# Side-chain changes in a minibinder for a helix-turn-helix regulator

The starting design is a 75-residue minibinder that lays two helices against its target, a helix-turn-helix transcriptional regulator from Pseudomonadota. All structures and binding outcomes here come from computation, and none has been measured.

Target sequence: MSWDTLCESVCPIARSLSIVGDRWTLLIMREISLGVRRFDDIQAQTEMSSFLLSTRLKALEKEGVLERRLYCERPKRFEYFATGKGKELDAVLLALRSWGMRWGGFDPLDDPAVKLISKRTGEEITAEWSPAPQDMPFTFNAVESTLSEKFIAEREARNSQFRADKRSAKTANPVKE

Starting design: SDKMTKEDLKEFLSEKFDLAEEVTSEIKELLKEAAKAGNKGRVKNILSDYKHMLEDFVEDVTDVVKDYIEANADD

Modelled complex:
Amino acid sequence: MSWDTLCESVCPIARSLSIVGDRWTLLIMREISLGVRRFDDIQAQTEMSSFLLSTRLKALEKEGVLERRLYCERPKRFEYFATGKGKELDAVLLALRSWGMRWGGFDPLDDPAVKLISKRTGEEITAEWSPAPQDMPFTFNAVESTLSEKFIAEREARNSQFRADKRSAKTANPVKE
Amino acid sequence: SDKMTKEDLKEFLSEKFDLAEEVTSEIKELLKEAAKAGNKGRVKNILSDYKHMLEDFVEDVTDVVKDYIEANADD
């Protein structure tokens, strides 16, 4: 069975992978969940090529996972938001986070990259956390998020590298620099 | 006023043309690799995605230029 026919499978996991089964889609959704909305900002954090990101965002919009919203009318400029369908992937991201915390080789003394606190109970959402019925379906709107110092530094380094790479690519006359 | 300025138009066009140039450069390299590998299916998929990107690019540029002209028609 080729990847191109996953969307026709009777298996719901296979059909889900036809949408999210690449290296990038769930990273894009992570960025959306962190409040990142604009093409260049998503690109900086995912390190995707312009073609790859353009193609994936278009596909996610066509699938109804993301939608574009105007933030400037003249000229028209858009930001990306998760739809209701897209926000259902928050539970998938949480499961990946829990699995990654257990098996990703992290120092148990380190803060998680994103500390999550339930707004309903005030408890920290650890790798062992299980939702109560009223926590389902899970979305990140139900939590307060705090990024660790290490993750903030990682994200800042990616932004800085992206901006530096953009400036280098735009050199019109390399002798003048 | 709420009018799109000439500078707003220039900035938007610059951003769109820069993105198209970046994508075109990436497409050239992807096509070389796919052709060298003899992967006709990948070449077809790359070109299909590129066509859709170009259609969106032309639409965006057309829309912003039309909006600018319409907004300034009385001047």
């Amino acid at each position: 069975m080729s990847w191109d026919t996953l969307c026709e499978s009777v298996c719901p996991i296979a059909r889900s992978l036809s949408i999210v089964g690449d290296r990038w889609t769930l990273l894009i959704m992570r960025e959306i969940s962190l409040g990142v909305r604009r093409f260049d900002d998503i690109q900086a954090q995912t390190e995707m090529s312009s073609f790859l990101l353009s193609t994936r965002l278009k596909a996610l919009e066509k699938e109804g996972v993301l939608e574009r919203r105007l933030y400037c009318e003249r000229p028209k400029r858009f930001e990306y938001f998760a739809t209701g369908k897209g926000k259902e992937l928050d539970a998938v991201l949480l499961a990946l986070r829990s699995w990654g915390m257990r098996w990703g080789g992290f120092d148990p003394l380190d803060d998680p990259a994103v500390k999550l606190i339930s707004k309903r109970t005030g408890e920290e959402i650890t790798a062992e956390w299980s939702p109560a019925p009223q926590d389902m379906p899970f979305t990140f709107n139900a939590v307060e998020s705090t990024l660790s110092e290490k993750f903030i530094a990682e994200r800042e380094a990616r932004n800085s590298q992206f901006r530096a790479d953009k400036r280098s690519a735009k050199t019109a006359n390399p002798v003048k620099e | 006023s709420d009018k799109m300025t000439k500078e707003d138009l220039k900035e938007f066009l610059s951003e769109k043309f820069d993105l198209a140039e970046e994508v075109t450069s990436e497409i050239k390299e992807l096509l070389k690799e796919a052709a060298k590998a003899g992967n006709k299916g990948r070449v077809k998929n790359i070109l299909s995605d590129y066509k859709h990107m170009l259609e969106d690019f032309v639409e965006d540029v057309t829309d912003v230029v039309k909006d600018y002209i319409e907004a300034n028609a009385d001047d």

Helix 1 of the binder supplies most of the interface. Its Val23, Glu26, Ile27 and Leu30 gather around target Phe51, Leu19 meets target Phe39, and Glu15, Asp18 and Glu22 pair with target Arg77, Lys170 and Lys166, respectively. Near the binder's N-terminus, Met4, Asp8 and Phe12 rest on the target loop at Pro75. From helix 2, Asp49 touches target Phe51 and Thr55, while Asp56 pairs with target Lys58. This design is the first running best.

## Asp2 to Glu, Asp8 to His and Phe12 to Tyr

What happens when Asp2 to Glu, in the opening loop, joins Asp8 to His and Phe12 to Tyr in helix 1?

Result: The candidate is a far poorer predicted binder. In the running best, Asp2 grazes target Arg74, Asp8 rests on Pro75, and Phe12 covers Pro75 and Arg77. The candidate cannot be placed reliably on the target. Its fit around Pro75 may suffer, but no single mutation can be blamed.

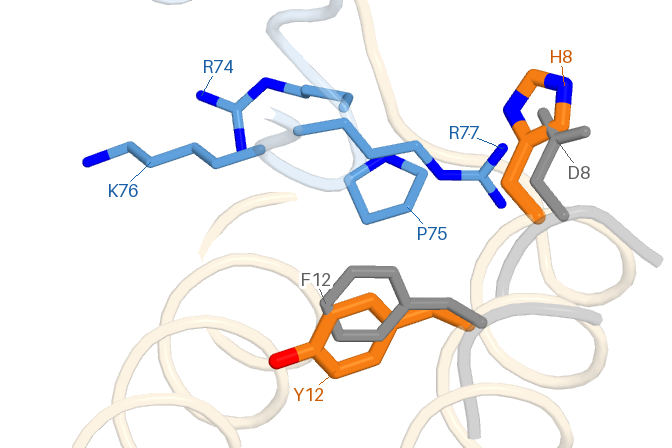
Phe12 to Tyr and Asp8 to His, with old side chains gray, new ones orange, and target Arg74, Pro75, Lys76 and Arg77 blue. Only one of the repeated predictions is pictured each time, with dashes for its possible hydrogen bonds; a bond that most other predictions lack is treated as absent in the text.

## Glu15 to Asp

Does Glu15 to Asp, which keeps the charge on helix 1, make a difference?

Result: Predicted binding is much weaker. Glu15 forms a salt bridge with target Arg77, whereas the Asp version has no dependable bound arrangement. Aspartate is one methylene shorter, so reach probably matters here as well as charge.

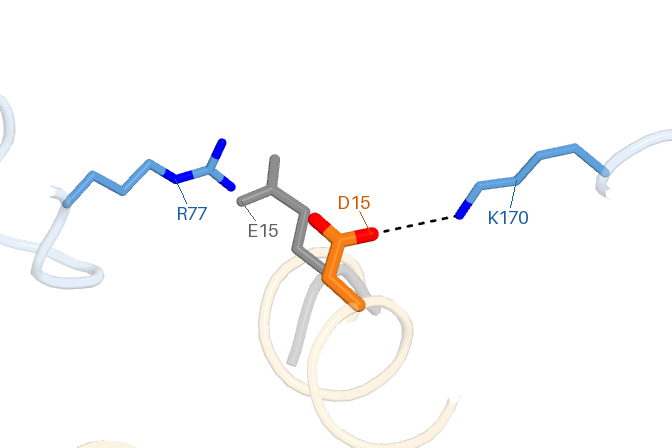
Glu15 to Asp beside target Arg77 and Lys170.

## Val23 to Ala

How does helix 1 respond to trimming Val23 to Ala?

Result: This candidate is predicted to bind more weakly. Valine sits against target Ser50 and Phe51, and with alanine the binder's position becomes uncertain. Removing two methyl groups plausibly leaves a gap beside the aromatic ring.

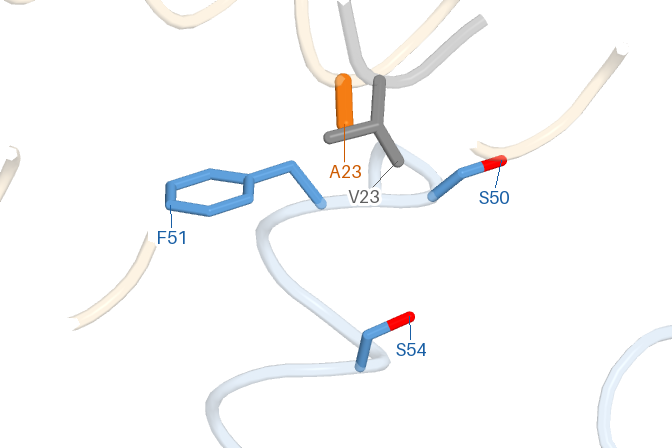
Val23 to Ala with target Ser50, Phe51 and Ser54.

## Glu11 to Lys, Leu19 to Ile and Glu26 to Lys

What follows from combining Glu11 to Lys, Leu19 to Ile and Glu26 to Lys along helix 1?

Result: A much poorer predicted binder emerges, with no trustworthy placement. Beforehand, Glu11 brushes target Arg77, Leu19 meets Phe39, and Glu26 lies across Ser49 to Phe51, hydrogen bonding to the backbone of Ser50 and Phe51. Lysine cannot accept such bonds, and positive charge may be repelled by this basic surface, though the three effects are not separated.

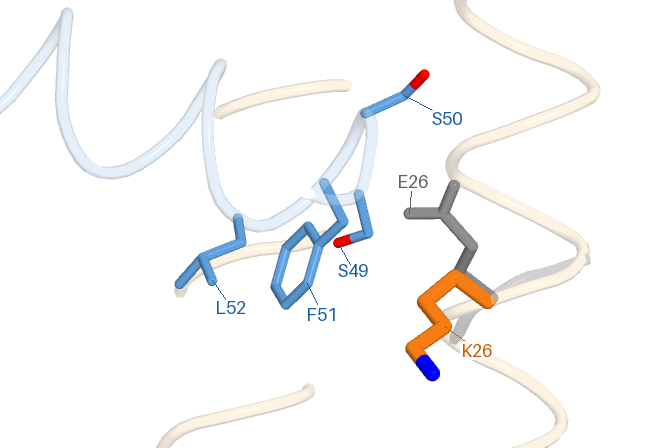
Glu26 to Lys, overlaid on the earlier design's pose, with target Ser49, Ser50, Phe51 and Leu52.

## Leu19 to Asn

What does Leu19 to Asn, a polar replacement of similar size, do in helix 1?

Result: The design is predicted to bind far more weakly. Leucine presses against target Phe39, while asparagine yields no convincing complex. An amide is likely a poor substitute for hydrocarbon next to that ring.

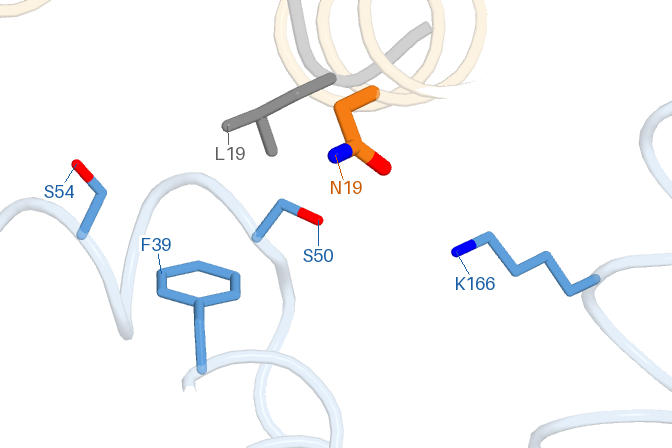
Leu19 to Asn among target Phe39, Ser50, Ser54 and Lys166.

## Asp8 to His, Glu11 to Gln and Leu19 to Tyr

How do Asp8 to His, Glu11 to Gln and Leu19 to Tyr fare together on helix 1?

Result: They make a far poorer predicted binder. The original residues touch target Pro75, Arg77 (faintly) and Phe39, respectively, and the new contacts cannot be assigned with confidence. Tyrosine may be too bulky beside Phe39, but the other mutations could also contribute.

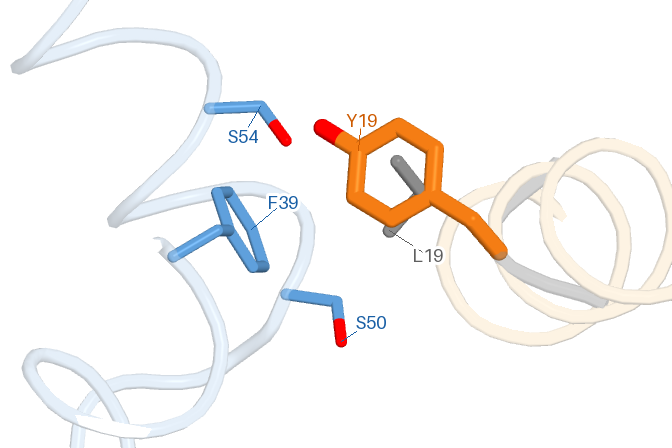
Leu19 to Tyr, superimposed on the earlier design's pose, near target Phe39, Ser50 and Ser54.

## Asp56 to Tyr

Turning to helix 2, what comes of Asp56 to Tyr?

Result: Predicted binding weakens sharply. Asp56 makes a salt bridge with target Lys58, which neutral tyrosine cannot reproduce, and the candidate finds no reliable seat. That charge pair appears to anchor helix 2.

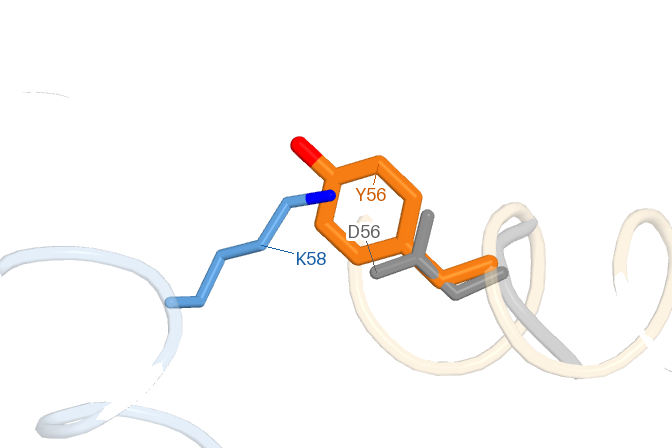
Asp56 to Tyr, laid onto the earlier design's pose, facing target Lys58.

## His52 to Asp

One helical turn away, what is the effect of His52 to Asp?

Result: The candidate is a better predicted binder and becomes the running best. Histidine has no lasting contact with the target, whereas aspartate just reaches target Lys58. Extra negative charge near that lysine may help even without a defined salt bridge.

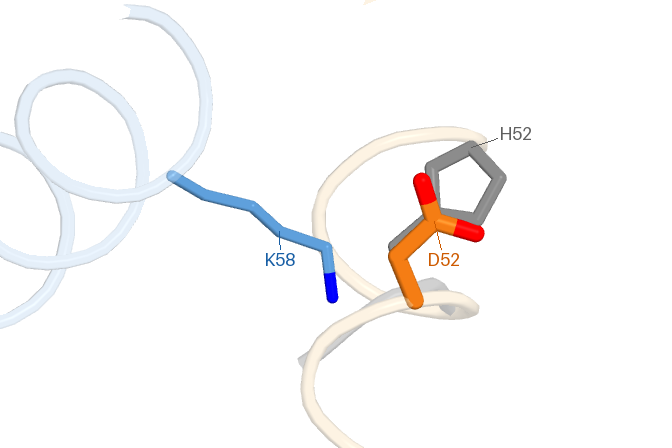
His52 to Asp near target Lys58.

## Ala71 to Gln

Does Ala71 to Gln, near the end of helix 2, matter?

Result: Predicted binding is about the same, so Ala71 stays. Alanine makes no consistent target contact, and glutamine only skims target Arg74. So light a touch probably adds little.

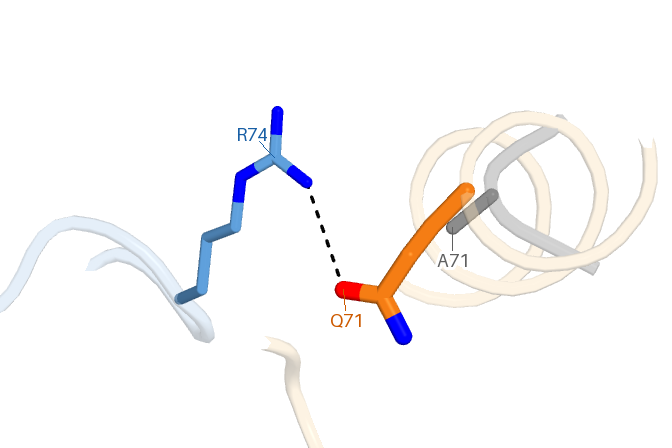
Ala71 to Gln with target Arg74.

## Met53 to Phe

What happens when Met53 to Phe puts an aromatic ring on helix 2?

Result: The design is predicted to bind more tightly, and Phe53 is carried forward. Methionine has no steady partner on the target, but phenylalanine lies against target Ser54, and binder Asp52 now settles onto target Lys58. The rigid ring may fill spare room and seat this stretch of helix more snugly.

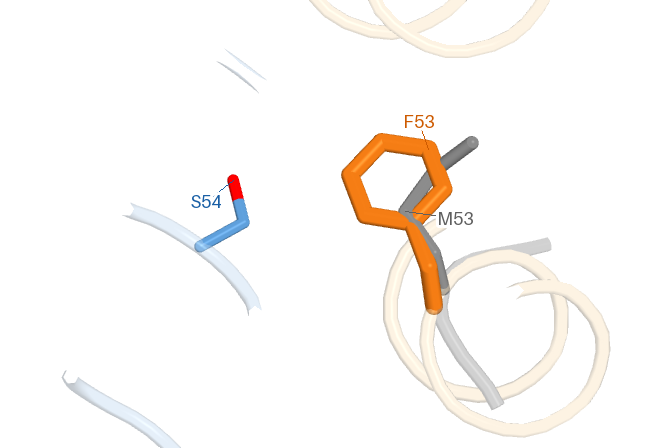
Met53 to Phe beside target Ser54.

## Ile27 to Phe

Back on helix 1, how does Ile27 to Phe compare?

Result: It gives a better predicted binder, the new running best. Ile27 touches target Phe51, yet Phe27 keeps no regular target contact. Instead, binder Ile46 and Tyr50 gain contact with Phe51. The benefit may be indirect, arising from a shift in how the two helices pack.

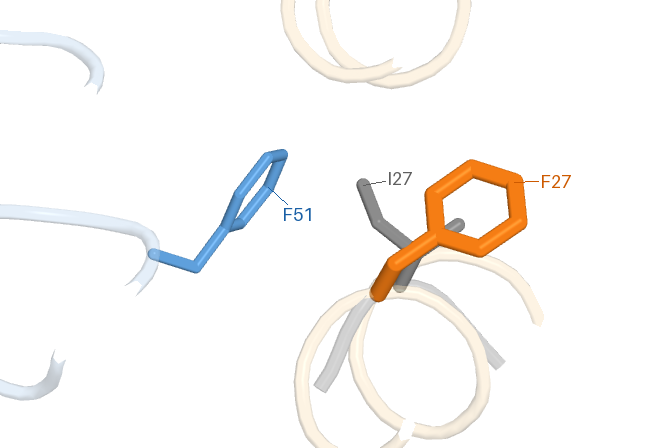
Ile27 to Phe with target Phe51.

## Phe27 to Val

What if the same position shrinks, with Phe27 to Val?

Result: Predicted binding hardly changes, and the running best keeps Phe27. Valine touches target Phe51 directly, but binder Tyr50 loses that ring and binder Glu26 loses target Ser49. The gain and the losses may roughly cancel.

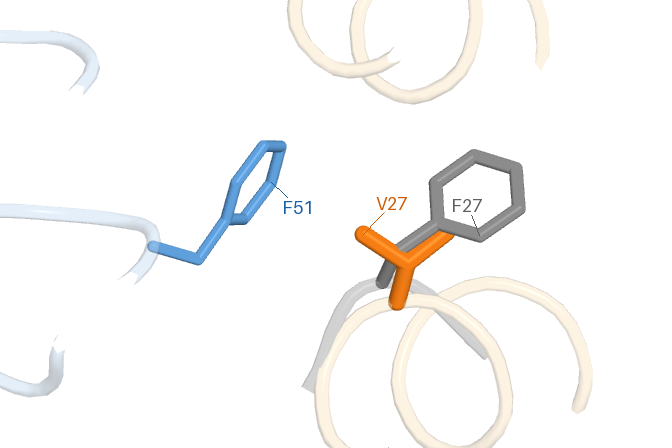
Phe27 to Val next to target Phe51.

## Leu19 to Lys, Val23 to Met and Asp56 to Tyr

Where do Leu19 to Lys and Val23 to Met in helix 1, plus Asp56 to Tyr in helix 2, leave the design?

Result: It is predicted to bind much more weakly and has no credible bound position. The replaced residues serve target Phe39, Ser50 and Phe51, and Lys58. Asp56 to Tyr is harmful alone in the starting design and may suffice here, although a charge at 19 and a longer chain at 23 could add to the damage.

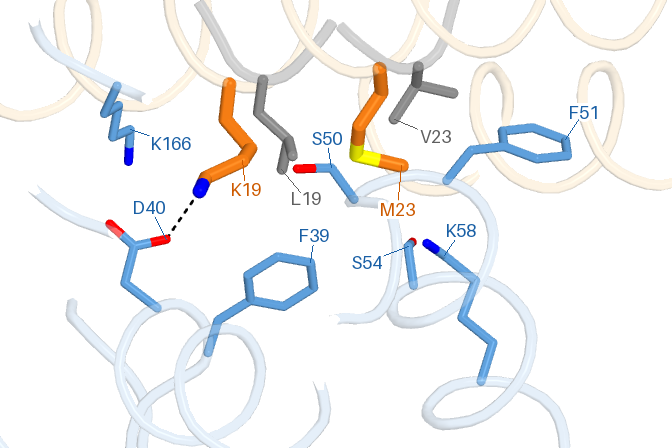
Val23 to Met and Leu19 to Lys amid target residues including Phe39, Ser50, Phe51 and Ser54.

## Val23 to Leu

How does one extra carbon in helix 1, through Val23 to Leu, play out?

Result: This is a far poorer predicted binder. Valine's fit against target Ser50 and Phe51 gives way to an unresolved complex. Since smaller alanine also loses ground, the site seems to favor valine's particular size and branching.

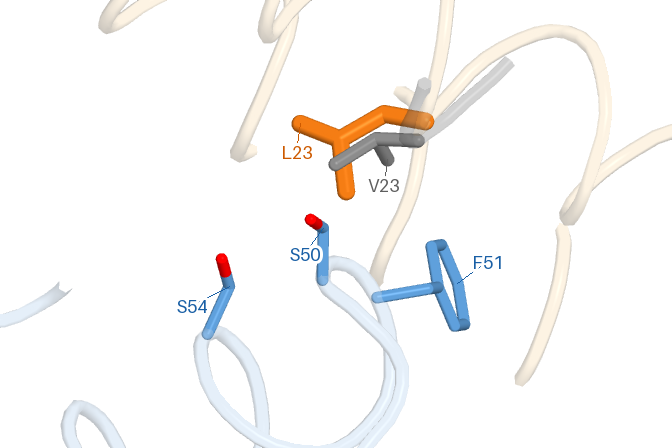
Val23 to Leu alongside target Ser50, Phe51 and Ser54.

## Glu22 to Thr, Phe27 to Val and Val64 to Ala

What about Glu22 to Thr and Phe27 to Val in helix 1, with Val64 to Ala in helix 2?

Result: The candidate is predicted to bind more tightly, and all three mutations enter the running best. Glu22 gives up a hydrogen bond to target Ser50 and a salt bridge with Lys166, leaving threonine just brushing Ser50. Val27 gains contact with target Phe51, and position 64 grazes target Pro75 both before and after. These contacts do not readily explain the improvement, and no one mutation can take the credit.

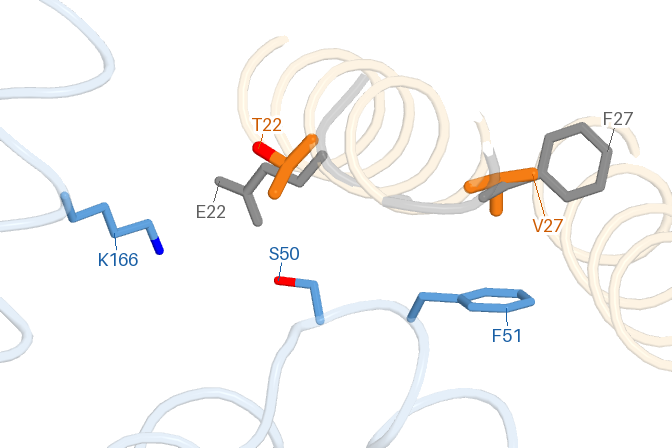
Glu22 to Thr and Phe27 to Val with target Ser50, Phe51 and Lys166.

## Phe12 to Trp, Glu26 to Tyr and Ile46 to Met

How does the design take Phe12 to Trp and Glu26 to Tyr in helix 1, together with Ile46 to Met in helix 2?

Result: Predicted binding is far weaker, so the running best stands. In that design, Phe12 rests on target Pro75, Ile46 meets Phe51, and Glu26 hydrogen bonds to the backbone of Ser50 and Phe51. The candidate's own contacts are uncertain. Losing the carboxylate at 26 is a plausible cause, but it is not tested alone.

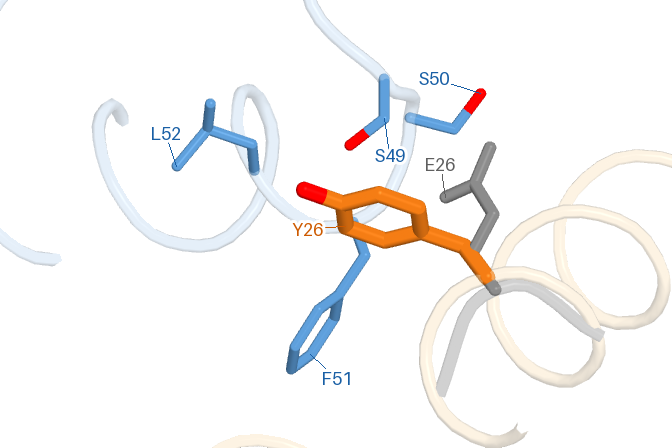
Glu26 to Tyr, overlaid on the earlier design's pose, with target Ser49, Ser50, Phe51 and Leu52.

## The overall best design

The best design carries Glu22 to Thr, Ile27 to Val, His52 to Asp, Met53 to Phe and Val64 to Ala. It is a far better predicted binder than the start, with a confidently modelled interface.

Final sequence: SDKMTKEDLKEFLSEKFDLAETVTSEVKELLKEAAKAGNKGRVKNILSDYKDFLEDFVEDVTDAVKDYIEANADD

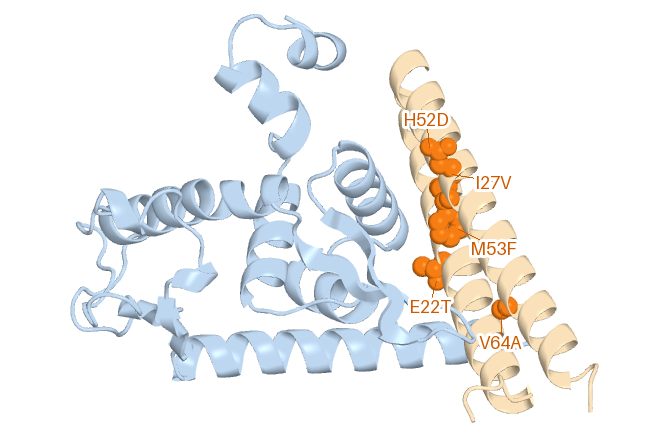
The whole final complex, with the target pale blue, the binder pale orange, and side chains that differ from the start as orange spheres.

## What this target wants

The predictions favor a close, largely nonpolar cradle for target Phe51, built from binder Val23, Val27, Leu30, Ile46 and Tyr50. Position 23 does best with valine, while 27 accepts either valine or phenylalanine. Nearby, they favor leucine at 19 against target Phe39 and phenylalanine at 53 against target Ser54, with binder Met4 and Phe12 covering target Pro75.

Around that core, the favored side chains are acidic: binder Glu15 for target Arg77, Asp18 for Lys170, Asp52 and Asp56 for Lys58, and Glu26 for the backbone of Ser50 and Phe51. Not every salt bridge is needed, as the best design does without the one from Glu22.

The predictions argue against shortening Glu15, making position 19 polar, resizing Val23 or trading Asp56 for an aromatic ring. Replacing Phe12 or Glu26 also looks risky, though that evidence comes only from combined mutations.